# Fitting a nanobody to the helices of ribosome-binding factor A

This site on ribosome-binding factor A from Bacteroidales posed a problem of mixed chemistry. Its helices and an adjoining loop place greasy side chains beside polar and charged ones, so a binder had to cover the former without stranding the latter. The structures and binding effects described here were all computed, not measured.

Target sequence: MENTRLNRIERLLQKELGDMFIHVSSTFKGTILSVSEVRISPDLSVAKAYISVFPQSQSEYVIETLKNSSRSIRYELGKRIKNQVRVIPELIFKLDETLDKLETIDRLLAIDRDAVNAAEENDSEPQKD

Starting nanobody (VHH): QVQLVESGGGLVQPGGSLRLSCAASGFTLSDLENYWVRQAPGKGPEWLSHMGPGDGSTKYTDSVKGRFTISRDNAKNTLYLQMNSLKPDDTAVYYCVALYVGPKLIAYWGQGTQVTVSS

Backbone model:
């Protein structure tokens, strides 16, 4: 129950929030925004949505806009998912600062690519994000 | 058509006051999230103040709290920003923004009004 159900709900929330935000990237004047991860509390009462923003100079503006509109965003999210969950979680928006992590992972994948060439591996998973 | 028109900008001395207006047409401001945002030359946009739909709960960024006041006249469908104790650092183009939170999030921006604080 716990891991599989929580993972399904997290993926559902990430997908639905991402779809809601698809036009917001252009309306924040040249900003790229994505929902990189959702973590939900075990009791389903709170969901943390991690938001990637590029360029970084836009990040505070974007995250503050989402935070201040979170009640309205939750209401619209609830309409989308009401038939799939019993409880619509409160939304907490966090800035995802993993751009540096992605660059580090890319460097590690470059090293791993050298090892893969030597080891003939076709099936490595680069990362999940 | 949806339109936001800002007015009330201008040149003012430090310590002075200005009142910005944002007249909306084509939609009802109190149904949307309302924001004031400014952009100084060479910088990204800065969120300043928010007024929520309905009862009009308000929030401010720290740099303007106590000096700026957001208000809305629903009968005139107009958003205001009273700016007191202006500083040269407040020099920017000021934008009224209405955020529609529906099946997709959509932001409507006005054209902006210039505020220049200079002695």

Numbering runs sequentially along each chain and follows no antibody scheme. Every change was made in the binder, and each candidate was built on and compared with the running best, initially the starting design.

## G102Q+P103G

Once G102Q+P103G was introduced, the predicted interaction weakened sharply. In CDR3, Gly102 had grazed the target's Met20 and Glu76, while the Pro103 backbone hydrogen-bonded to the target's Arg80. The candidate had no reliable docked structure. Moving the flexible glycine and removing the rigid proline may have reshaped the loop, but the two effects could not be separated.

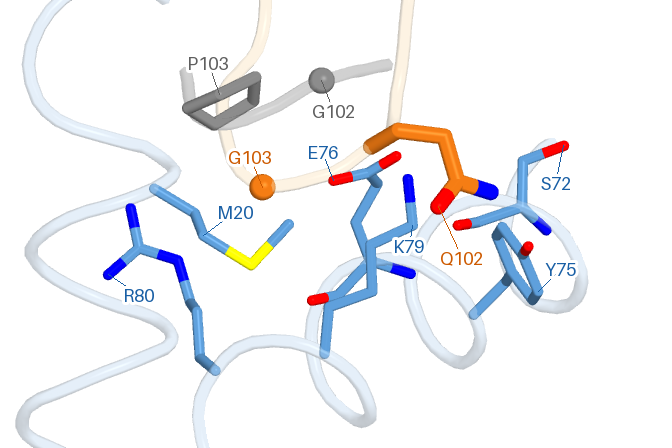
G102Q+P103G overlaid on the earlier pose near Met20, Glu76 and Arg80, with old side chains gray, new ones orange and target residues blue. Throughout, dashed lines are the polar contacts of just the one model drawn; the description keeps to bonds found in a majority of the models.

## L99F+L105W

Carrying L99F+L105W, the binder was expected to attach far less firmly. Both leucines sat in CDR3: Leu99 brushed the target's Thr65 and Ser69, and Leu105 nestled against its Met20, Phe21, Val24 and Ile73. No dependable pose emerged, perhaps because the aromatic rings needed more room than was available.

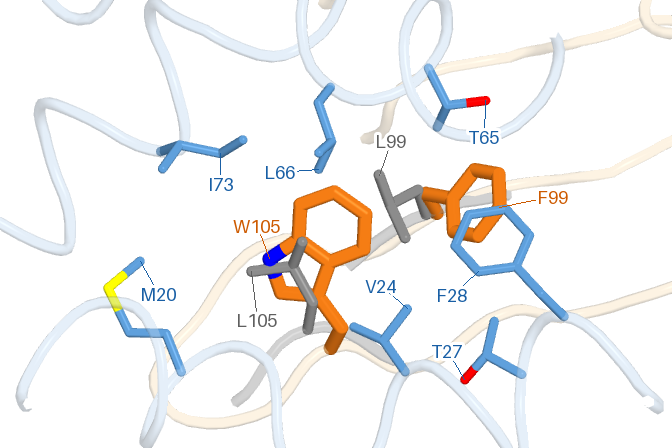
L99F+L105W with target residues Met20, Val24, Thr65 and Ile73.

## V101L

For V101L, the computed verdict was a badly impaired binder. Val101 in CDR3 had rested on the target's Ser72, Ile73 and Glu76. Leucine adds just one carbon and branches farther from the backbone, yet the placement became uncertain, suggesting a close fit around valine.

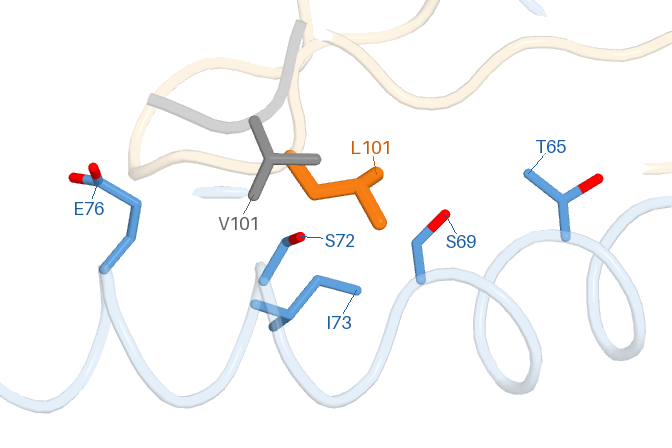
V101L overlaid on the earlier pose, beside target residues Ser72, Ile73 and Glu76.

## K104I

With K104I, the modelled interaction became much weaker. Lys104 in CDR3 had formed a salt bridge and a hydrogen bond with the target's Asp19, and lay along its Ile22 and His23. Isoleucine can make neither polar interaction, and no convincing pose remained. Pairing with Asp19 apparently mattered more than escaping the like charge of the target's nearby Arg80.

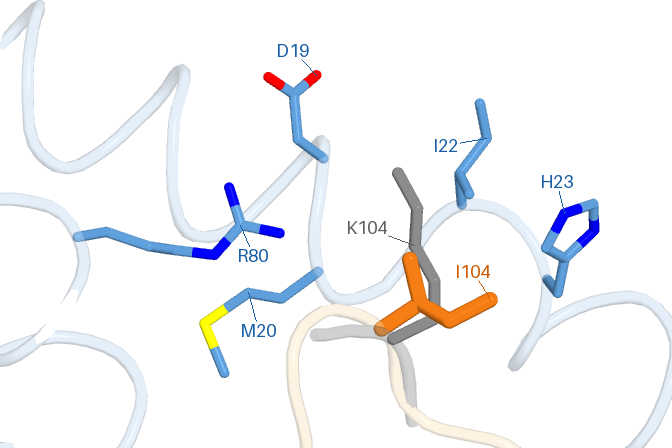
K104I with target residues Asp19, Ile22, His23 and Arg80.

## L99N+G102L

The binder bearing L99N+G102L was predicted to hold on far more loosely. Both original residues had touched the target only lightly, but the candidate could not be placed with confidence. Either a polar amide at 99 or added bulk at 102 might have disturbed CDR3.

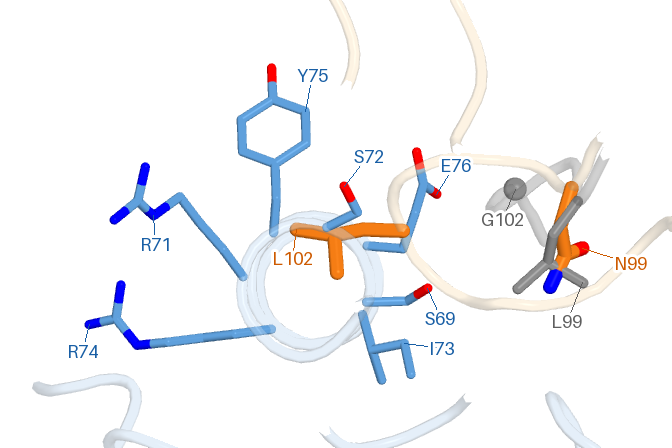
L99N+G102L overlaid on the earlier pose, near target residues Ser69, Ser72 and Glu76.

## G102Y

G102Y came out as a much poorer binder in the prediction. Glycine's glancing contacts with the target's Met20 and Glu76 gave way to an unsettled pose. This change stood alone, so the loop probably needed either glycine's small size or its access to unusual backbone angles.

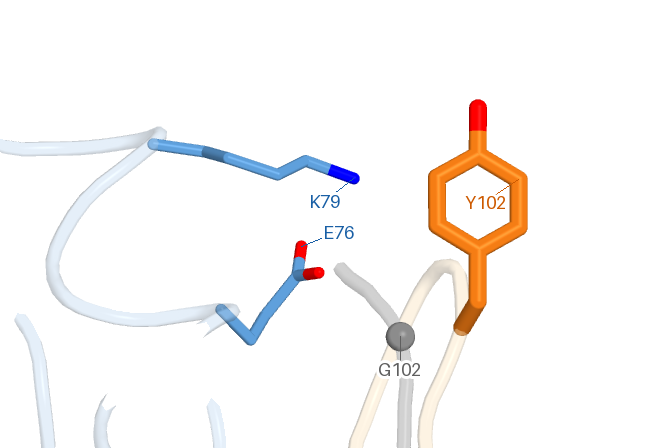
G102Y with target residues Glu76 and Lys79.

## Y35M+P53R

Once Y35M+P53R was introduced, the predicted interaction strengthened greatly. In CDR1, Tyr35 had packed against the target's Thr65 and hydrogen-bonded to that residue's backbone and to Ser69. Met35 kept only the packing. In CDR2, Pro53 had hardly reached the target's Ser72, whereas Arg53 lay against it.

Flexible methionine may have fitted the helix more comfortably, or arginine's reach may have added useful contact, but neither was tested alone. The tyrosine's hydrogen bonds were evidently dispensable in this combination. The pair was carried forward as the running best.

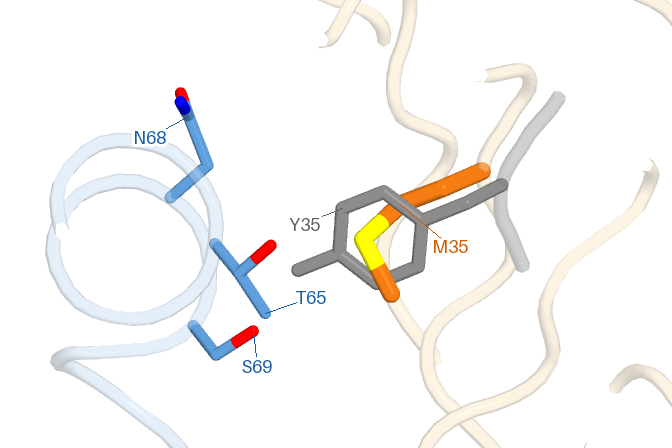
Y35M with target residues Thr65, Asn68 and Ser69.

## L99Q

Carrying L99Q, the binder was expected to attach much less firmly, and no trustworthy pose was found. Leucine's faint contacts with the target's Thr65 and Ser69 did not explain so large a loss. It may have supported CDR3 in a way that polar glutamine could not.

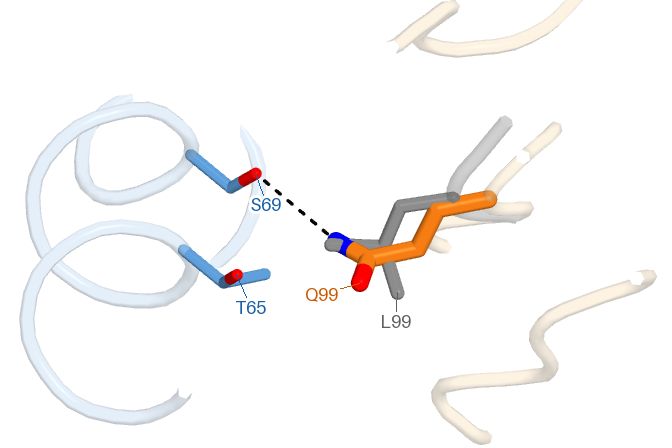
L99Q with target residues Thr65 and Ser69.

## G102D

The computed verdict on G102D was a severely impaired binder with no clear docking position. Aspartate put a negative charge where glycine had skimmed the target's Glu76. Repulsion was possible, but uncharged tyrosine had also fared badly, so losing glycine itself was the simpler explanation.

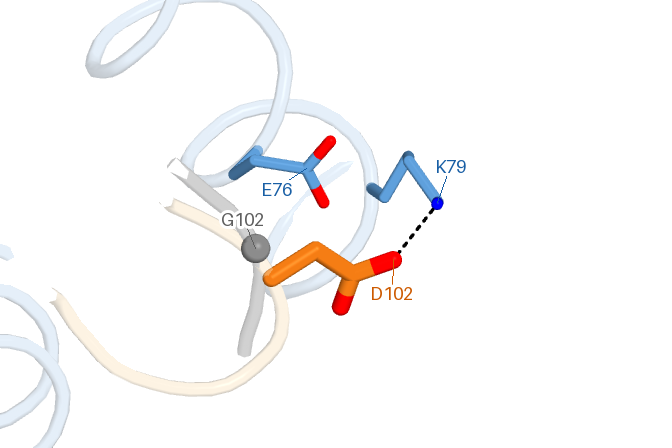
G102D with target residues Glu76 and Lys79.

## E33S

With E33S, the modelled interaction weakened greatly. Glu33 in CDR1 had leaned on the target's Ser69 and hydrogen-bonded to its Ser72. The candidate lacked a reliable pose. Serine can also form hydrogen bonds, but it was probably too short to stand in for the carboxylate.

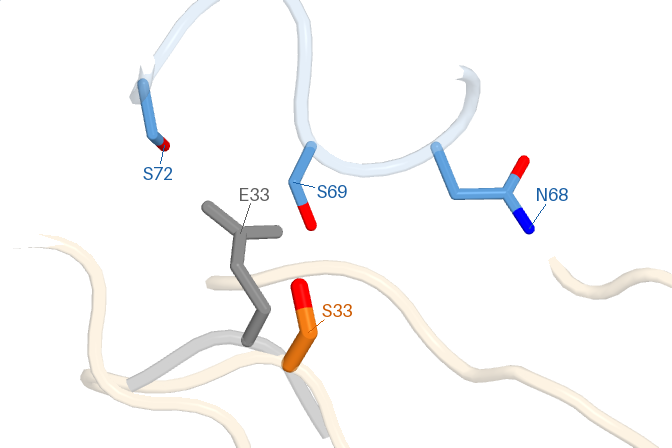
E33S with target residues Asn68, Ser69 and Ser72.

## R53F+V101I

The binder with R53F+V101I was predicted to grip far less tightly. Phe53 made no lasting target contact where arginine had met Ser72. Ile101 kept the target's Ser72 and Ile73 but lost Glu76, and the binder's Glu33 stopped packing on the target's Ser69. Contacts thinned along this helix, though neither change could be singled out.

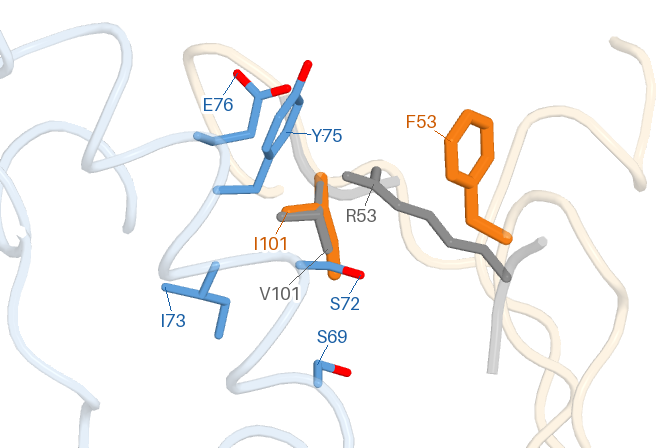
R53F+V101I with target residues Ser69, Ser72, Ile73 and Glu76.

## L99P

L99P was judged a far weaker binder in the model, without a credible pose. Again, leucine's light touch on the target's Thr65 and Ser69 explained little. Proline restricts the backbone and removes its amide hydrogen, so it may have disrupted whatever support leucine gave the loop.

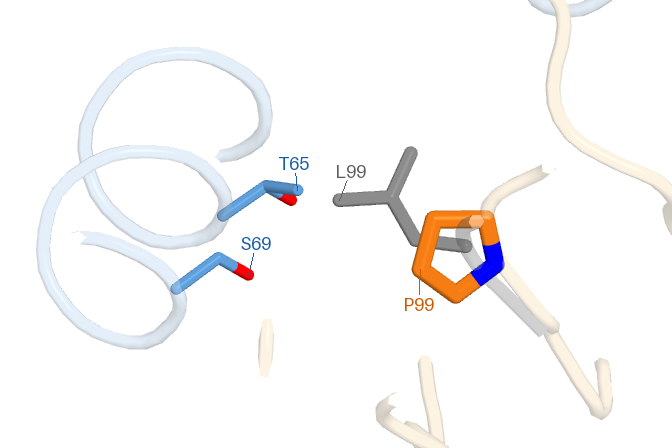
L99P overlaid on the earlier pose, with target residues Thr65 and Ser69.

## A107P

Once A107P was introduced, the predicted interaction strengthened. In the running best, Ala107 of CDR3 had packed on the target's loop residues Thr27 and Phe28, with a backbone hydrogen bond to Thr27. Pro107 packed on the target's Val24 and Thr27 instead. That hydrogen bond disappeared, as did one from the binder's Trp109 to the Thr27 backbone.

Nonpolar contact with Val24, and perhaps a stiffer CDR3, seemed to repay those losses. This candidate became the running best.

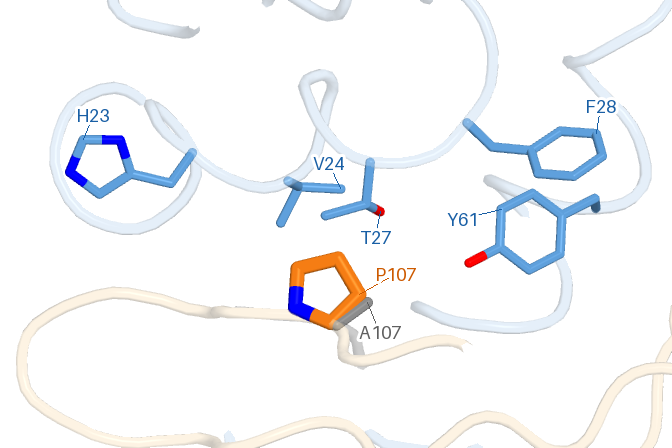
A107P with target residues Val24, Thr27 and Phe28.

## V97N+L105N

Carrying V97N+L105N, the binder was expected to attach far less firmly, and its position was unresolved. Val97, at the base of CDR3, had only grazed the target's Tyr61, while Leu105 covered its Met20, Phe21, Val24 and Ile73. A polar amide would suit that greasy patch poorly, although the change at 97 could also have contributed.

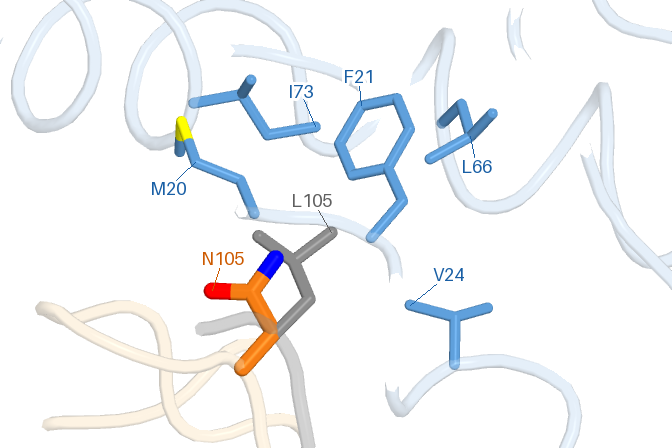
L105N overlaid on the earlier pose, among target residues Met20, Phe21, Val24 and Ile73.

## R53P+P107N

For R53P+P107N, the computed verdict was a greatly impaired binder with no dependable pose. The candidate gave up both the arginine that met the target's Ser72 and the proline that met its Val24 and Thr27. Because the changes came together, restoring Pro53 did not reveal how much arginine had been worth.

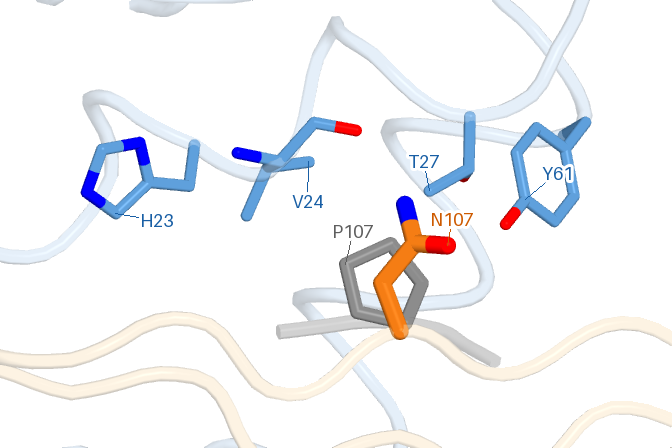
P107N overlaid on the earlier pose, with target residues Val24 and Thr27.

## V101Y

With V101Y, the modelled interaction fell away steeply. Valine's seat on the target's Ser72, Ile73 and Glu76 was replaced by no well-defined arrangement. Together with the leucine and isoleucine candidates, this suggested little room for anything larger against the helix.

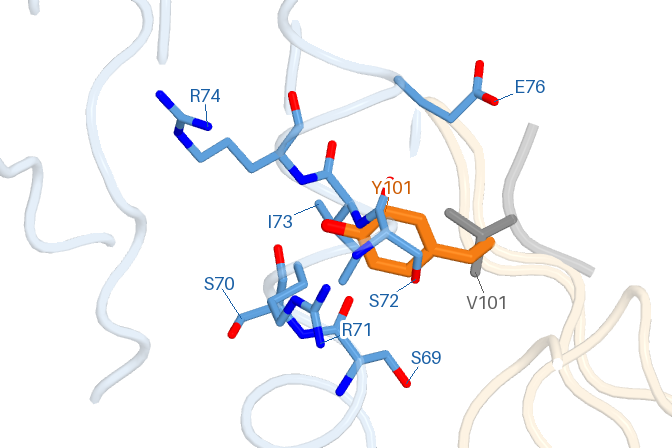
V101Y overlaid on the earlier pose, near target residues Ser72, Ile73 and Glu76.

## L105F

The binder bearing L105F was predicted to hold less firmly. Phe105 kept the backbone hydrogen bond to the target's Met20 and the packing on Phe21, Val24 and Ile73. It stopped packing on Met20 and reached the target's Thr65 and Leu66.

Elsewhere, the binder's Glu33 and Val37 lost their packing on the target's Ser69 and Tyr61, respectively, and the binder's His50 lost a hydrogen bond to the backbone of the target's Asn68. The ring suited the greasy patch chemically, but its bulk may have nudged the rest of the interface out of place.

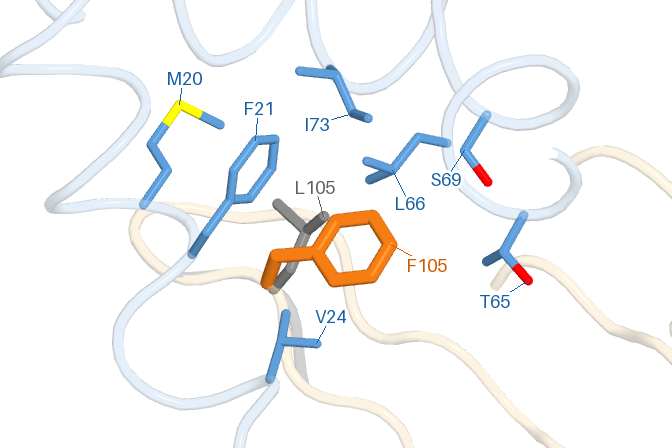
L105F with target residues Met20, Phe21, Val24, Thr65, Leu66 and Ile73.

## L99V

L99V was rated a much poorer binder by the prediction. The binder adopted a different pose, with Val99 against the target's Ile32 and Phe54, where leucine had been near Thr65 and Ser69. Since even this conservative swap lost the original arrangement, leucine's shape seemed to matter as well as its hydrophobicity.

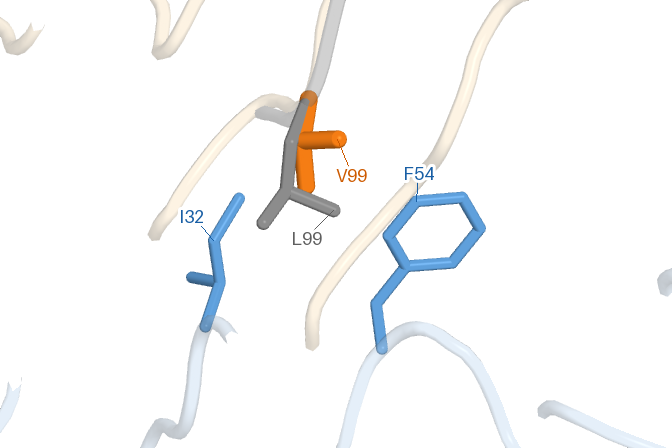
L99V with the old binder overlaid on the new pose, beside target residues Ile32 and Phe54.

## What this target wants from a binder

The best design overall carried Y35M+P53R+A107P. It had a confidently modelled interface and was predicted to bind far better than the start.

Final sequence: QVQLVESGGGLVQPGGSLRLSCAASGFTLSDLENMWVRQAPGKGPEWLSHMGRGDGSTKYTDSVKGRFTISRDNAKNTLYLQMNSLKPDDTAVYYCVALYVGPKLIPYWGQGTQVTVSS

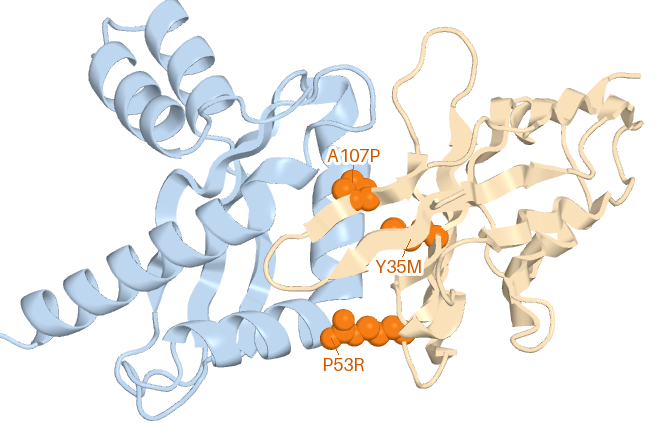
The whole final complex, with the target pale blue, the binder pale orange and side chains that differ from the start as orange spheres.

The predictions favored a closely fitted CDR3: leucine at 105 on the target's Met20, Phe21, Val24 and Ile73, compact valine at 101 against its Ser72, Ile73 and Glu76, and proline at 107 on its Val24 and Thr27. They also favored keeping Leu99 and Gly102, which made little contact but probably shaped the loop.

Among polar contacts, the models preferred positively charged Lys104 opposite the target's Asp19 and long, acidic Glu33 reaching its Ser72. Met35 and Arg53 were favored as a pair. The final model also included the Pro103 backbone bonded to the target's Arg80, the binder's His50 on the target's Asn68, and a salt bridge from the binder's Asp55 to the target's Arg71. Framework residues Val37, Pro45 and Trp109 covered the target's Tyr61, and Trp47 lay on its Glu64 and Asn68, although none of these contacts was tested in isolation.

The predictions argued against enlarging 101 or 105, replacing Leu99 or Gly102, shortening Glu33, or removing the charge at 104. Both predicted gains gave up hydrogen bonds, so fit appeared to be a better guide here than preserving every polar contact.